# Shaping a minibinder against a carrier domain-containing protein

Target, from a carrier domain-containing protein of *Kibdelosporangium phytohabitans*: MTETLDKRVVTETVAATARMICAEQPDVPEPNSVADLDSFSMVQIILELENIYHVRLLESLEEFDGAEFSELADIIVESAARNQNMG

Starting minibinder, 82 residues: SRLEEALEEATAALRERIEYYEEHATSEEDEELIEEAYRYLDQLEEILEKIESASSGERKPYIEEFAEVLRELFKIMAKLMQ

Folding the sequences together gives this model.
Amino acid sequence: MTETLDKRVVTETVAATARMICAEQPDVPEPNSVADLDSFSMVQIILELENIYHVRLLESLEEFDGAEFSELADIIVESAARNQNMG
Amino acid sequence: SRLEEALEEATAALRERIEYYEEHATSEEDEELIEEAYRYLDQLEEILEKIESASSGERKPYIEEFAEVLRELFKIMAKLMQ
């Protein structure tokens, strides 16, 4: 039942999720990249994306040093593909 | 690391938000939610100490435990924000 993920669609979802979570907070500007996020917003966004895609992402921050939403999307696509291959 | 800093800062931000709701609570339902929020927050702080002190090969289960507790705390915070 695992869907094949399109990086373009995942990138759009990452960006939309980031905007939604930042919009809920006073004085937090609309983000254009992962680099624009404070740590609180980043963790919230990561956990919401885990819900949407049924992947584990939070520990990926240990090795993630990118700045773009598309780079985070790469991790999601790779993680989902890995889950599909495992089973 | 980026992960440890993010988790530490998120936990501190949650404590400040819970303290705000505690200061402004007006109902018994909110007071019960706040007590539950503090219990989860205490768990987060304990898990964070384990993450910070664990060897790199031992952190993954603590990170998973942190994420599980944090999800429950976010549910409580969403109820308080309504």
């Amino acid at each position: 039942m695992t869907e094949t993920l399109d990086k373009r669609v995942v990138t759009e979802t990452v960006a939309a999720t980031a905007r939604m979570i930042c919009a809920e907070q006073p004085d937090v500007p609309e983000p254009n990249s992962v680099a624009d996020l404070d740590s609180f917003s980043m963790v919230q966004i990561i956990l919401e994306l885990e819900n949407i895609y049924h992947v584990r992402l939070l520990e990926s921050l240990e090795e993630f040093d990118g700045a773009e939403f598309s780079e985070l999307a790469d991790i999601i696509v790779e993680s989902a593909a890995r889950n599909q291959n495992m089973g | 690391s980026r992960l440890e800093e993010a988790l530490e800062e998120a936990t501190a931000a949650l404590r400040e938000r819970i303290e705000y709701y505690e200061e402004h609570a007006t109902s018994e339902e909110d007071e019960e939610l706040i007590e539950e929020a503090y219990r989860y927050l205490d768990q987060l702080e304990e898990i964070l100490e384990k993450i910070e002190s664990a060897s790199s090969g031992e952190r993954k289960p603590y990170i998973e435990e942190f994420a599980e507790v944090l999800r429950e705390l976010f549910k409580i915070m969403a109820k308080l924000m309504q």

The target's site combined hydrophobic residues (F40, M42, V43, L47, L58, L61, F64) with polar and charged ones, including Q25, S39, Q44, E50, N51, R56, E59 and E62. The binder met it with helices 1 and 3. All structures and outcomes here were computed from models of the interface rather than measured. Each step mutated the current lead, initially the starting binder, and was compared with it.

## 1. F74R

F74R, in helix 3, was predicted to be neutral and was not kept. Phenylalanine had rested against target Q44 and L47. Arginine retained L47 and formed a salt bridge with target E48, which may have offset the lost packing.

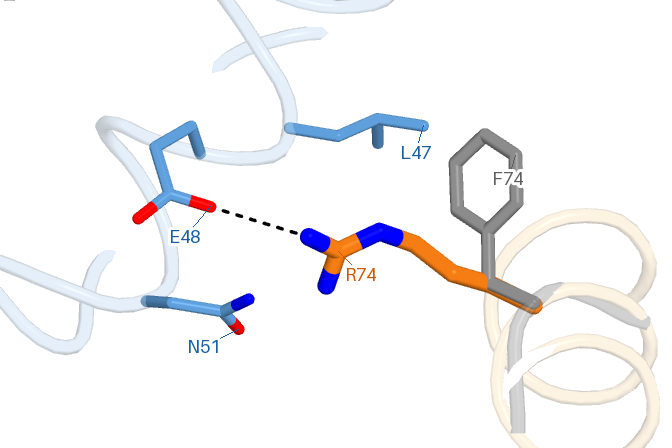
F74R with target L47, E48 and N51 in blue, the old side chain in gray and the new in orange, the old binder overlaid on the new pose. Each close-up shows one of several predicted models, with close polar atoms joined by dashes; the text follows the consensus of the predictions, so the two can differ.

## 2. E9L

E9L, in helix 1, left predicted affinity about the same. Leucine still touched target S39 but could not reproduce glutamate's hydrogen bond to it, suggesting that this bond contributed little.

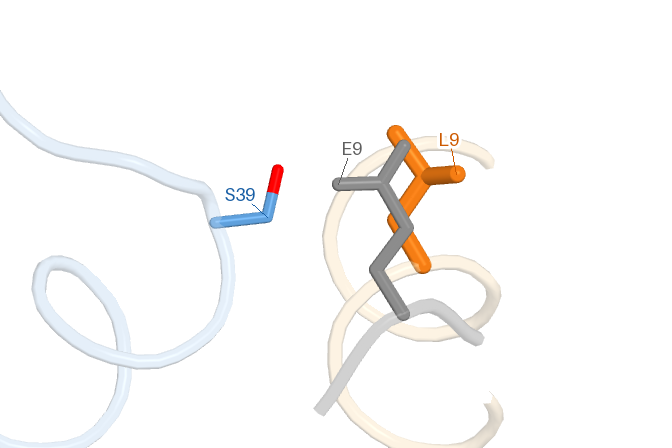
E9L beside target S39.

## 3. I63V

With I63V, in helix 3, the design ranked level with the current lead. Valine is one carbon smaller but also branched and hydrophobic, and it preserved the contacts with target L58 and E59.

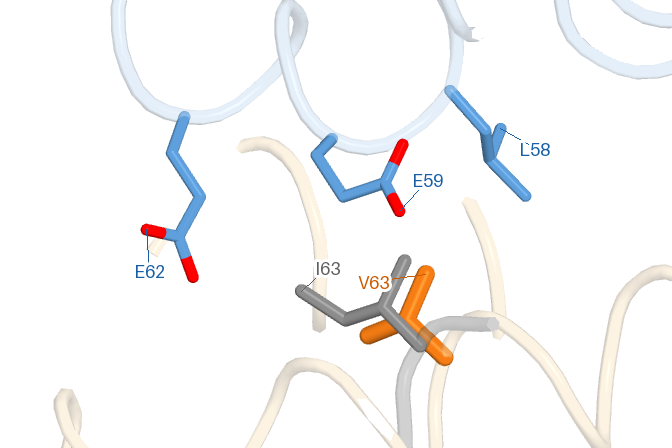
I63V with target L58, E59 and E62.

## 4. R17Y+K60Y

R17Y+K60Y was predicted to be neutral. In helix 1, Y17 stayed against target F40 but lost arginine's hydrogen bond to Q25. In helix 3, Y60 leaned on target E59, which lysine had only grazed. The effects may have cancelled, or both may have been small.

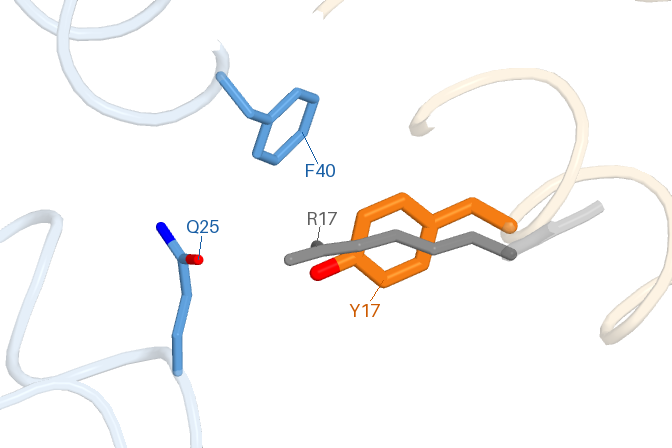
R17Y with target Q25 and F40.

## 5. E5D

E5D, in helix 1, made no appreciable difference to predicted affinity. Both acidic side chains merely brushed target S39, so shortening this one changed little at the interface.

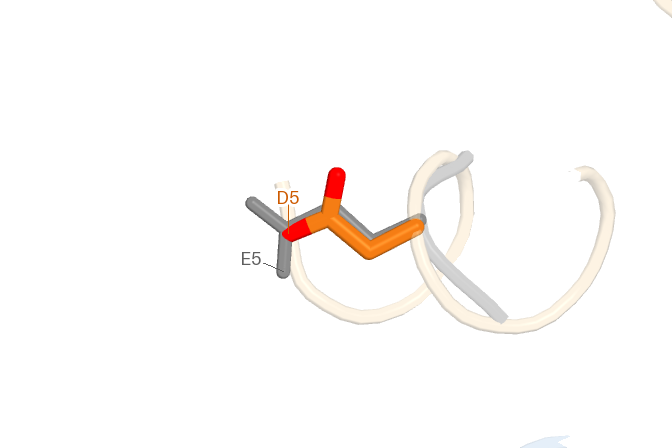
E5D, with no target residue close enough to draw.

## 6. E9Q

The helix 1 mutation E9Q ranked alongside the current lead. Glutamine removed the charge but kept the packing and hydrogen bond with target S39. Elsewhere, binder R2 lost its hydrogen bond to target F64, and binder E64 its salt bridge to target R56, without evident net cost.

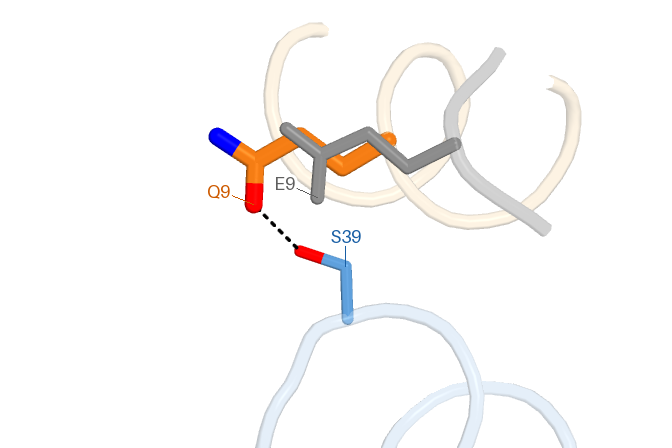
E9Q beside target S39.

## 7. L70K

Predicted affinity held steady with L70K, in helix 3. Leucine had contacted target L47, whereas lysine lay against F40 and hydrogen-bonded to Q44. The binder also adopted a different pose, so this did not show that the original arrangement could accept a charge here.

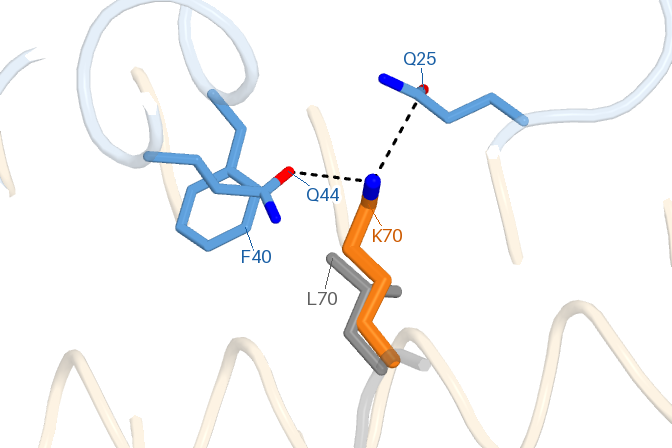
L70K with target Q25, F40 and Q44, the old binder overlaid on the new pose.

## 8. R2Y+E9L

R2Y+E9L, both in helix 1, left the ranking essentially unchanged. Arginine had touched target F64 and hydrogen-bonded to the backbone of F64 and G66, while tyrosine met target M42 instead. Binder L9 again gave up the hydrogen bond to target S39. None of these bonds appeared essential.

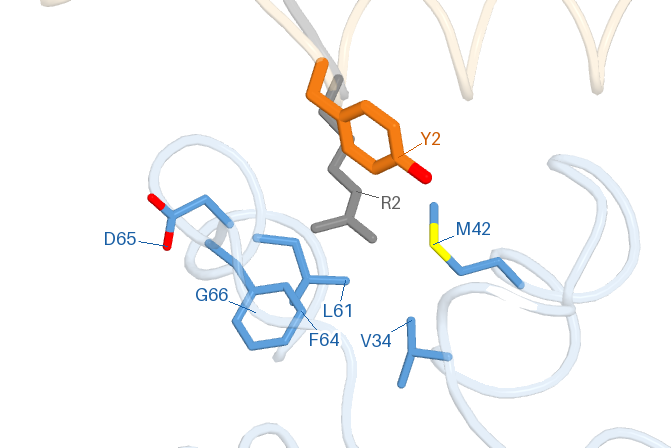
R2Y with target M42, L61, F64 and G66 among its neighbors.

## 9. S53K

S53K, in helix 2, was predicted to be neutral. Neither serine nor lysine made a persistent contact with the target. The starting binder remained the current lead.

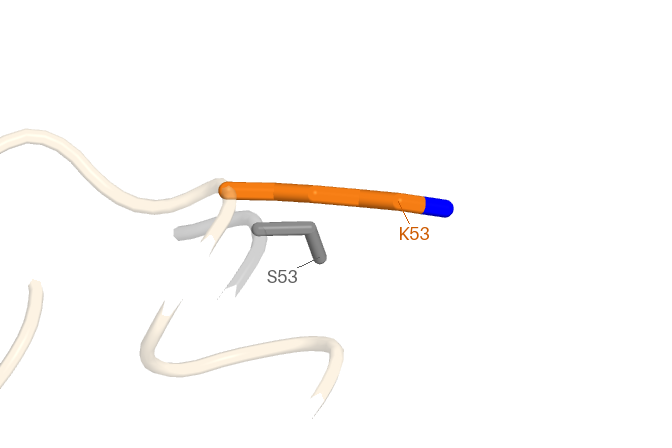
S53K, with no target residue close enough to draw.

## 10. E64W

With E64W, in helix 3, predicted affinity was far higher, and this design became the current lead. Glutamate had formed a salt bridge with target R56 but sat near the like charge of target E59. Tryptophan packed against both and hydrogen-bonded to E59, while binder E68 took over the bridge to R56. The gain plausibly came from replacing repulsion with a broad ring surface while R56 kept an acidic partner.

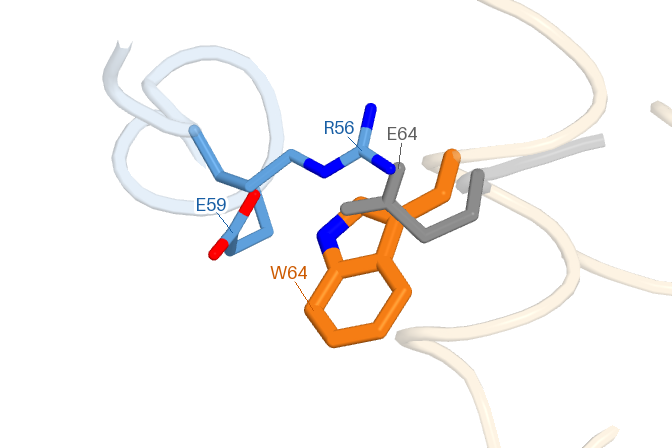
E64W with target R56 and E59.

## 11. I63K

With I63K, in helix 3, predicted affinity was far lower, and the mutation was dropped. Lysine left target L58 and E59 to form a salt bridge with E62, and binder R2 lost its hold on target F64. Since valine had been tolerated, this position probably needed hydrophobic packing against L58, which an ion pair could not replace.

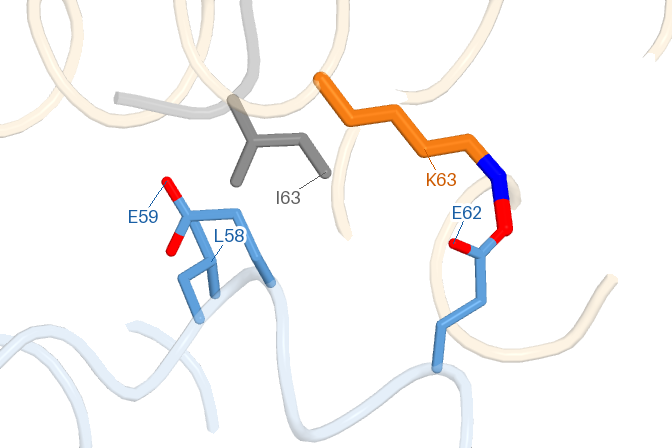
I63K with target L58, E59 and E62.

## 12. R2Y

R2Y, now alone, ranked about level with the current lead. Near the start of helix 1, tyrosine only skimmed target L61 and F64. Arginine's hydrogen bonds to the target backbone again seemed dispensable.

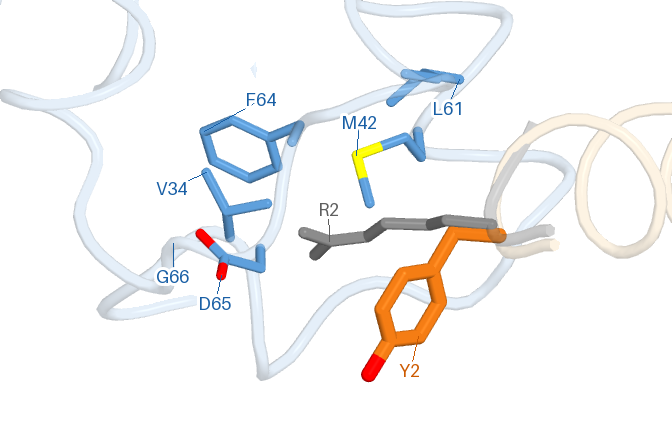
R2Y near target L61, F64 and G66.

## 13. R2K

R2K, at the same position, was predicted to be neutral. Lysine preserved the positive charge and the hydrogen bond to target F64's backbone, but lost the packing there and the bond to G66.

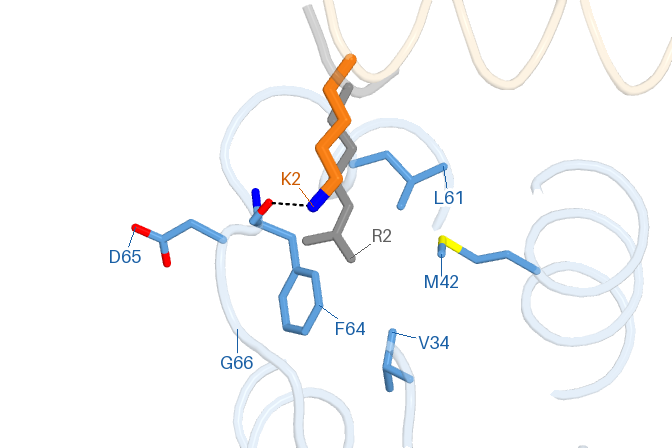
R2K near target F64, D65 and G66.

## 14. E68Q

E68Q, in helix 3, scarcely altered predicted affinity and was not kept. Uncharged glutamine lost the salt bridge to target R56, and binder W64 lost its hydrogen bond to target E59. The advantage of E64W therefore seemed to rest more on packing or relief of repulsion than on those bonds.

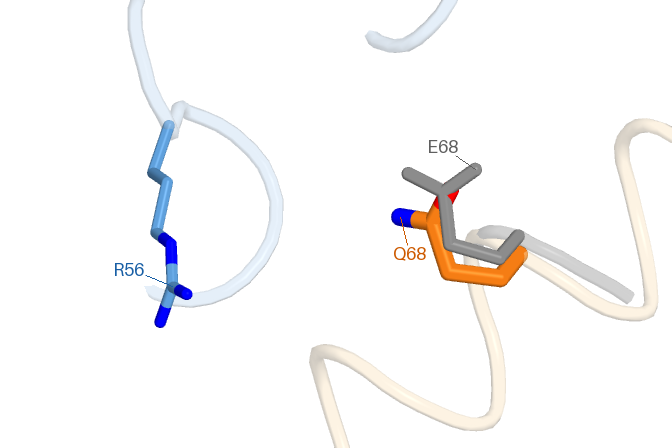
E68Q beside target R56.

## 15. A13E

A13E, in helix 1, was predicted to be beneficial and joined E64W in the current lead. Both alanine and glutamate lay against target F40. The longer side chain may have offered the ring more surface, but no new polar bond appeared, and the contacts did not clearly explain the gain.

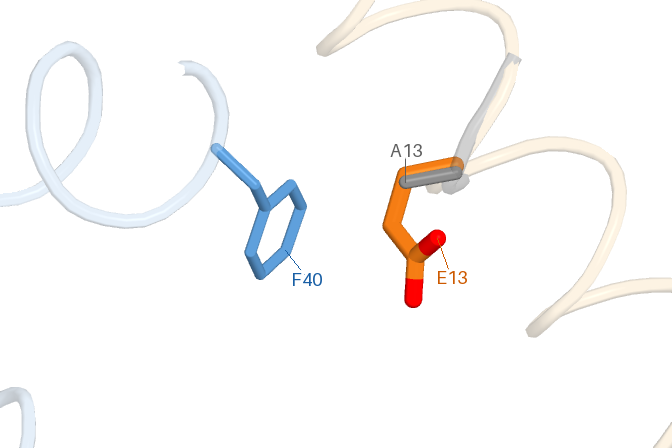
A13E beside target F40.

## 16. A6L

A6L, in helix 1, ranked about the same and was not adopted. Alanine had hardly reached target S39, V43 and L61. Leucine settled against S39, M42 and V43, and binder L70 also gained contact with V43. However, binder R2 lost contacts with target F64 and G66, and binder A10 with target F40, possibly offsetting the extra packing.

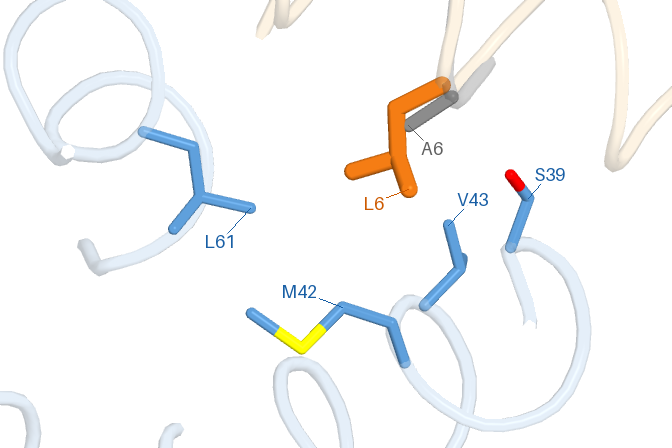
A6L with target S39, M42, V43 and L61.

## 17. F74H

F74H, in helix 3, was predicted to be strongly deleterious, so phenylalanine stayed. In the current lead it spanned target F40, Q44 and L47. The smaller, more polar histidine kept only L47, and binder W64 lost its hydrogen bond to target E59. Reduced packing was the likely cause: unlike arginine in step 1, histidine gained no salt bridge in return.

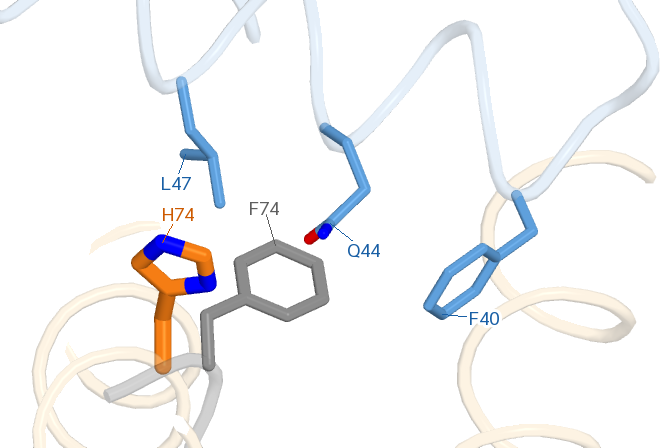
F74H with target F40, Q44 and L47.

## 18. A6L+E68D

A6L+E68D ranked higher, and both mutations entered the current lead. In helix 1, L6 again met target S39, M42 and V43. In helix 3, E68 had by now only a glancing contact with target R56, whereas the shorter aspartate formed a salt bridge. Because A6L alone had been neutral, E68D appeared necessary for the gain, though it may have needed the leucine too.

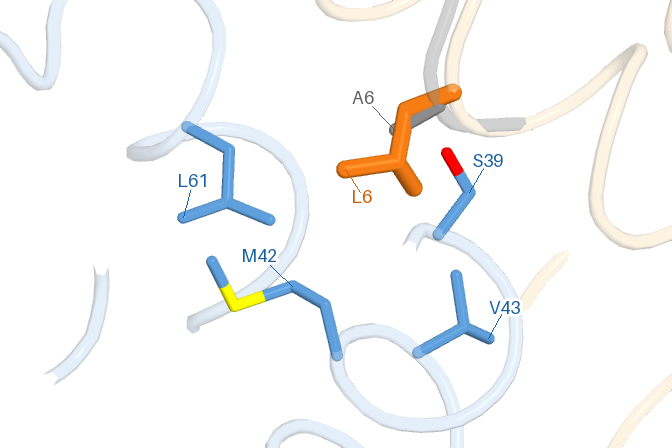
A6L, from A6L+E68D, with target S39, M42, V43 and L61.

## 19. E9N+R59K

E9N+R59K was predicted to be neutral and was not carried forward. In helix 1, asparagine kept the hydrogen bond to target S39 but not the packing. In helix 3, lysine lost arginine's salt bridge to target E62, and binder E4 came near that like charge. The contacts did not explain why this cost so little.

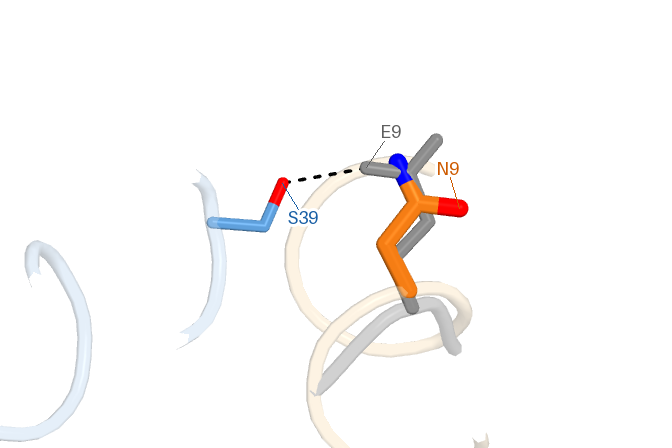
E9N beside target S39.

## The final design and what the target favors

The best design came from step 18. It carried A6L+A13E+E64W+E68D and ranked far higher than the start, with a confidently predicted interface.

Final sequence: SRLEELLEEATAELRERIEYYEEHATSEEDEELIEEAYRYLDQLEEILEKIESASSGERKPYIWEFADVLRELFKIMAKLMQ

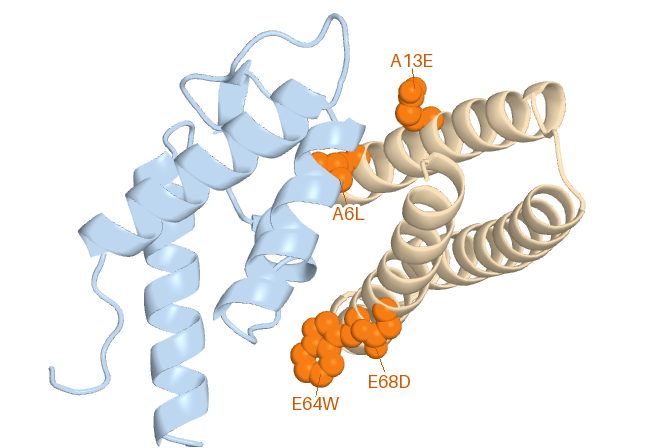
The final complex, with the target pale blue, the binder pale orange and the side chains changed from the start as orange spheres.

The predictions favored an interface anchored by packing from binder helix 3: isoleucine or valine at 63 against target L58, tryptophan at 64 across target R56 and E59, and phenylalanine at 74 over target F40, Q44 and L47. They also favored glutamate at binder position 13 beside target F40, and aspartate at 68 facing target R56 when paired with leucine at 6 against target M42 and V43.

Binder L3, L7, L14 and L70 supplied further hydrophobic contacts, and R71 bonded to target E50 and N51, although their individual importance was not established. Binder positions 2 and 9 tolerated varied side chains despite their hydrogen bonds.

The predictions argued against lysine at binder position 63, histidine at 74 and, by inference, an acid at 64 next to target E59. Overall, losing hydrophobic packing at 63 or 74 could be costly, whereas several hydrogen bonds and salt bridges were expendable.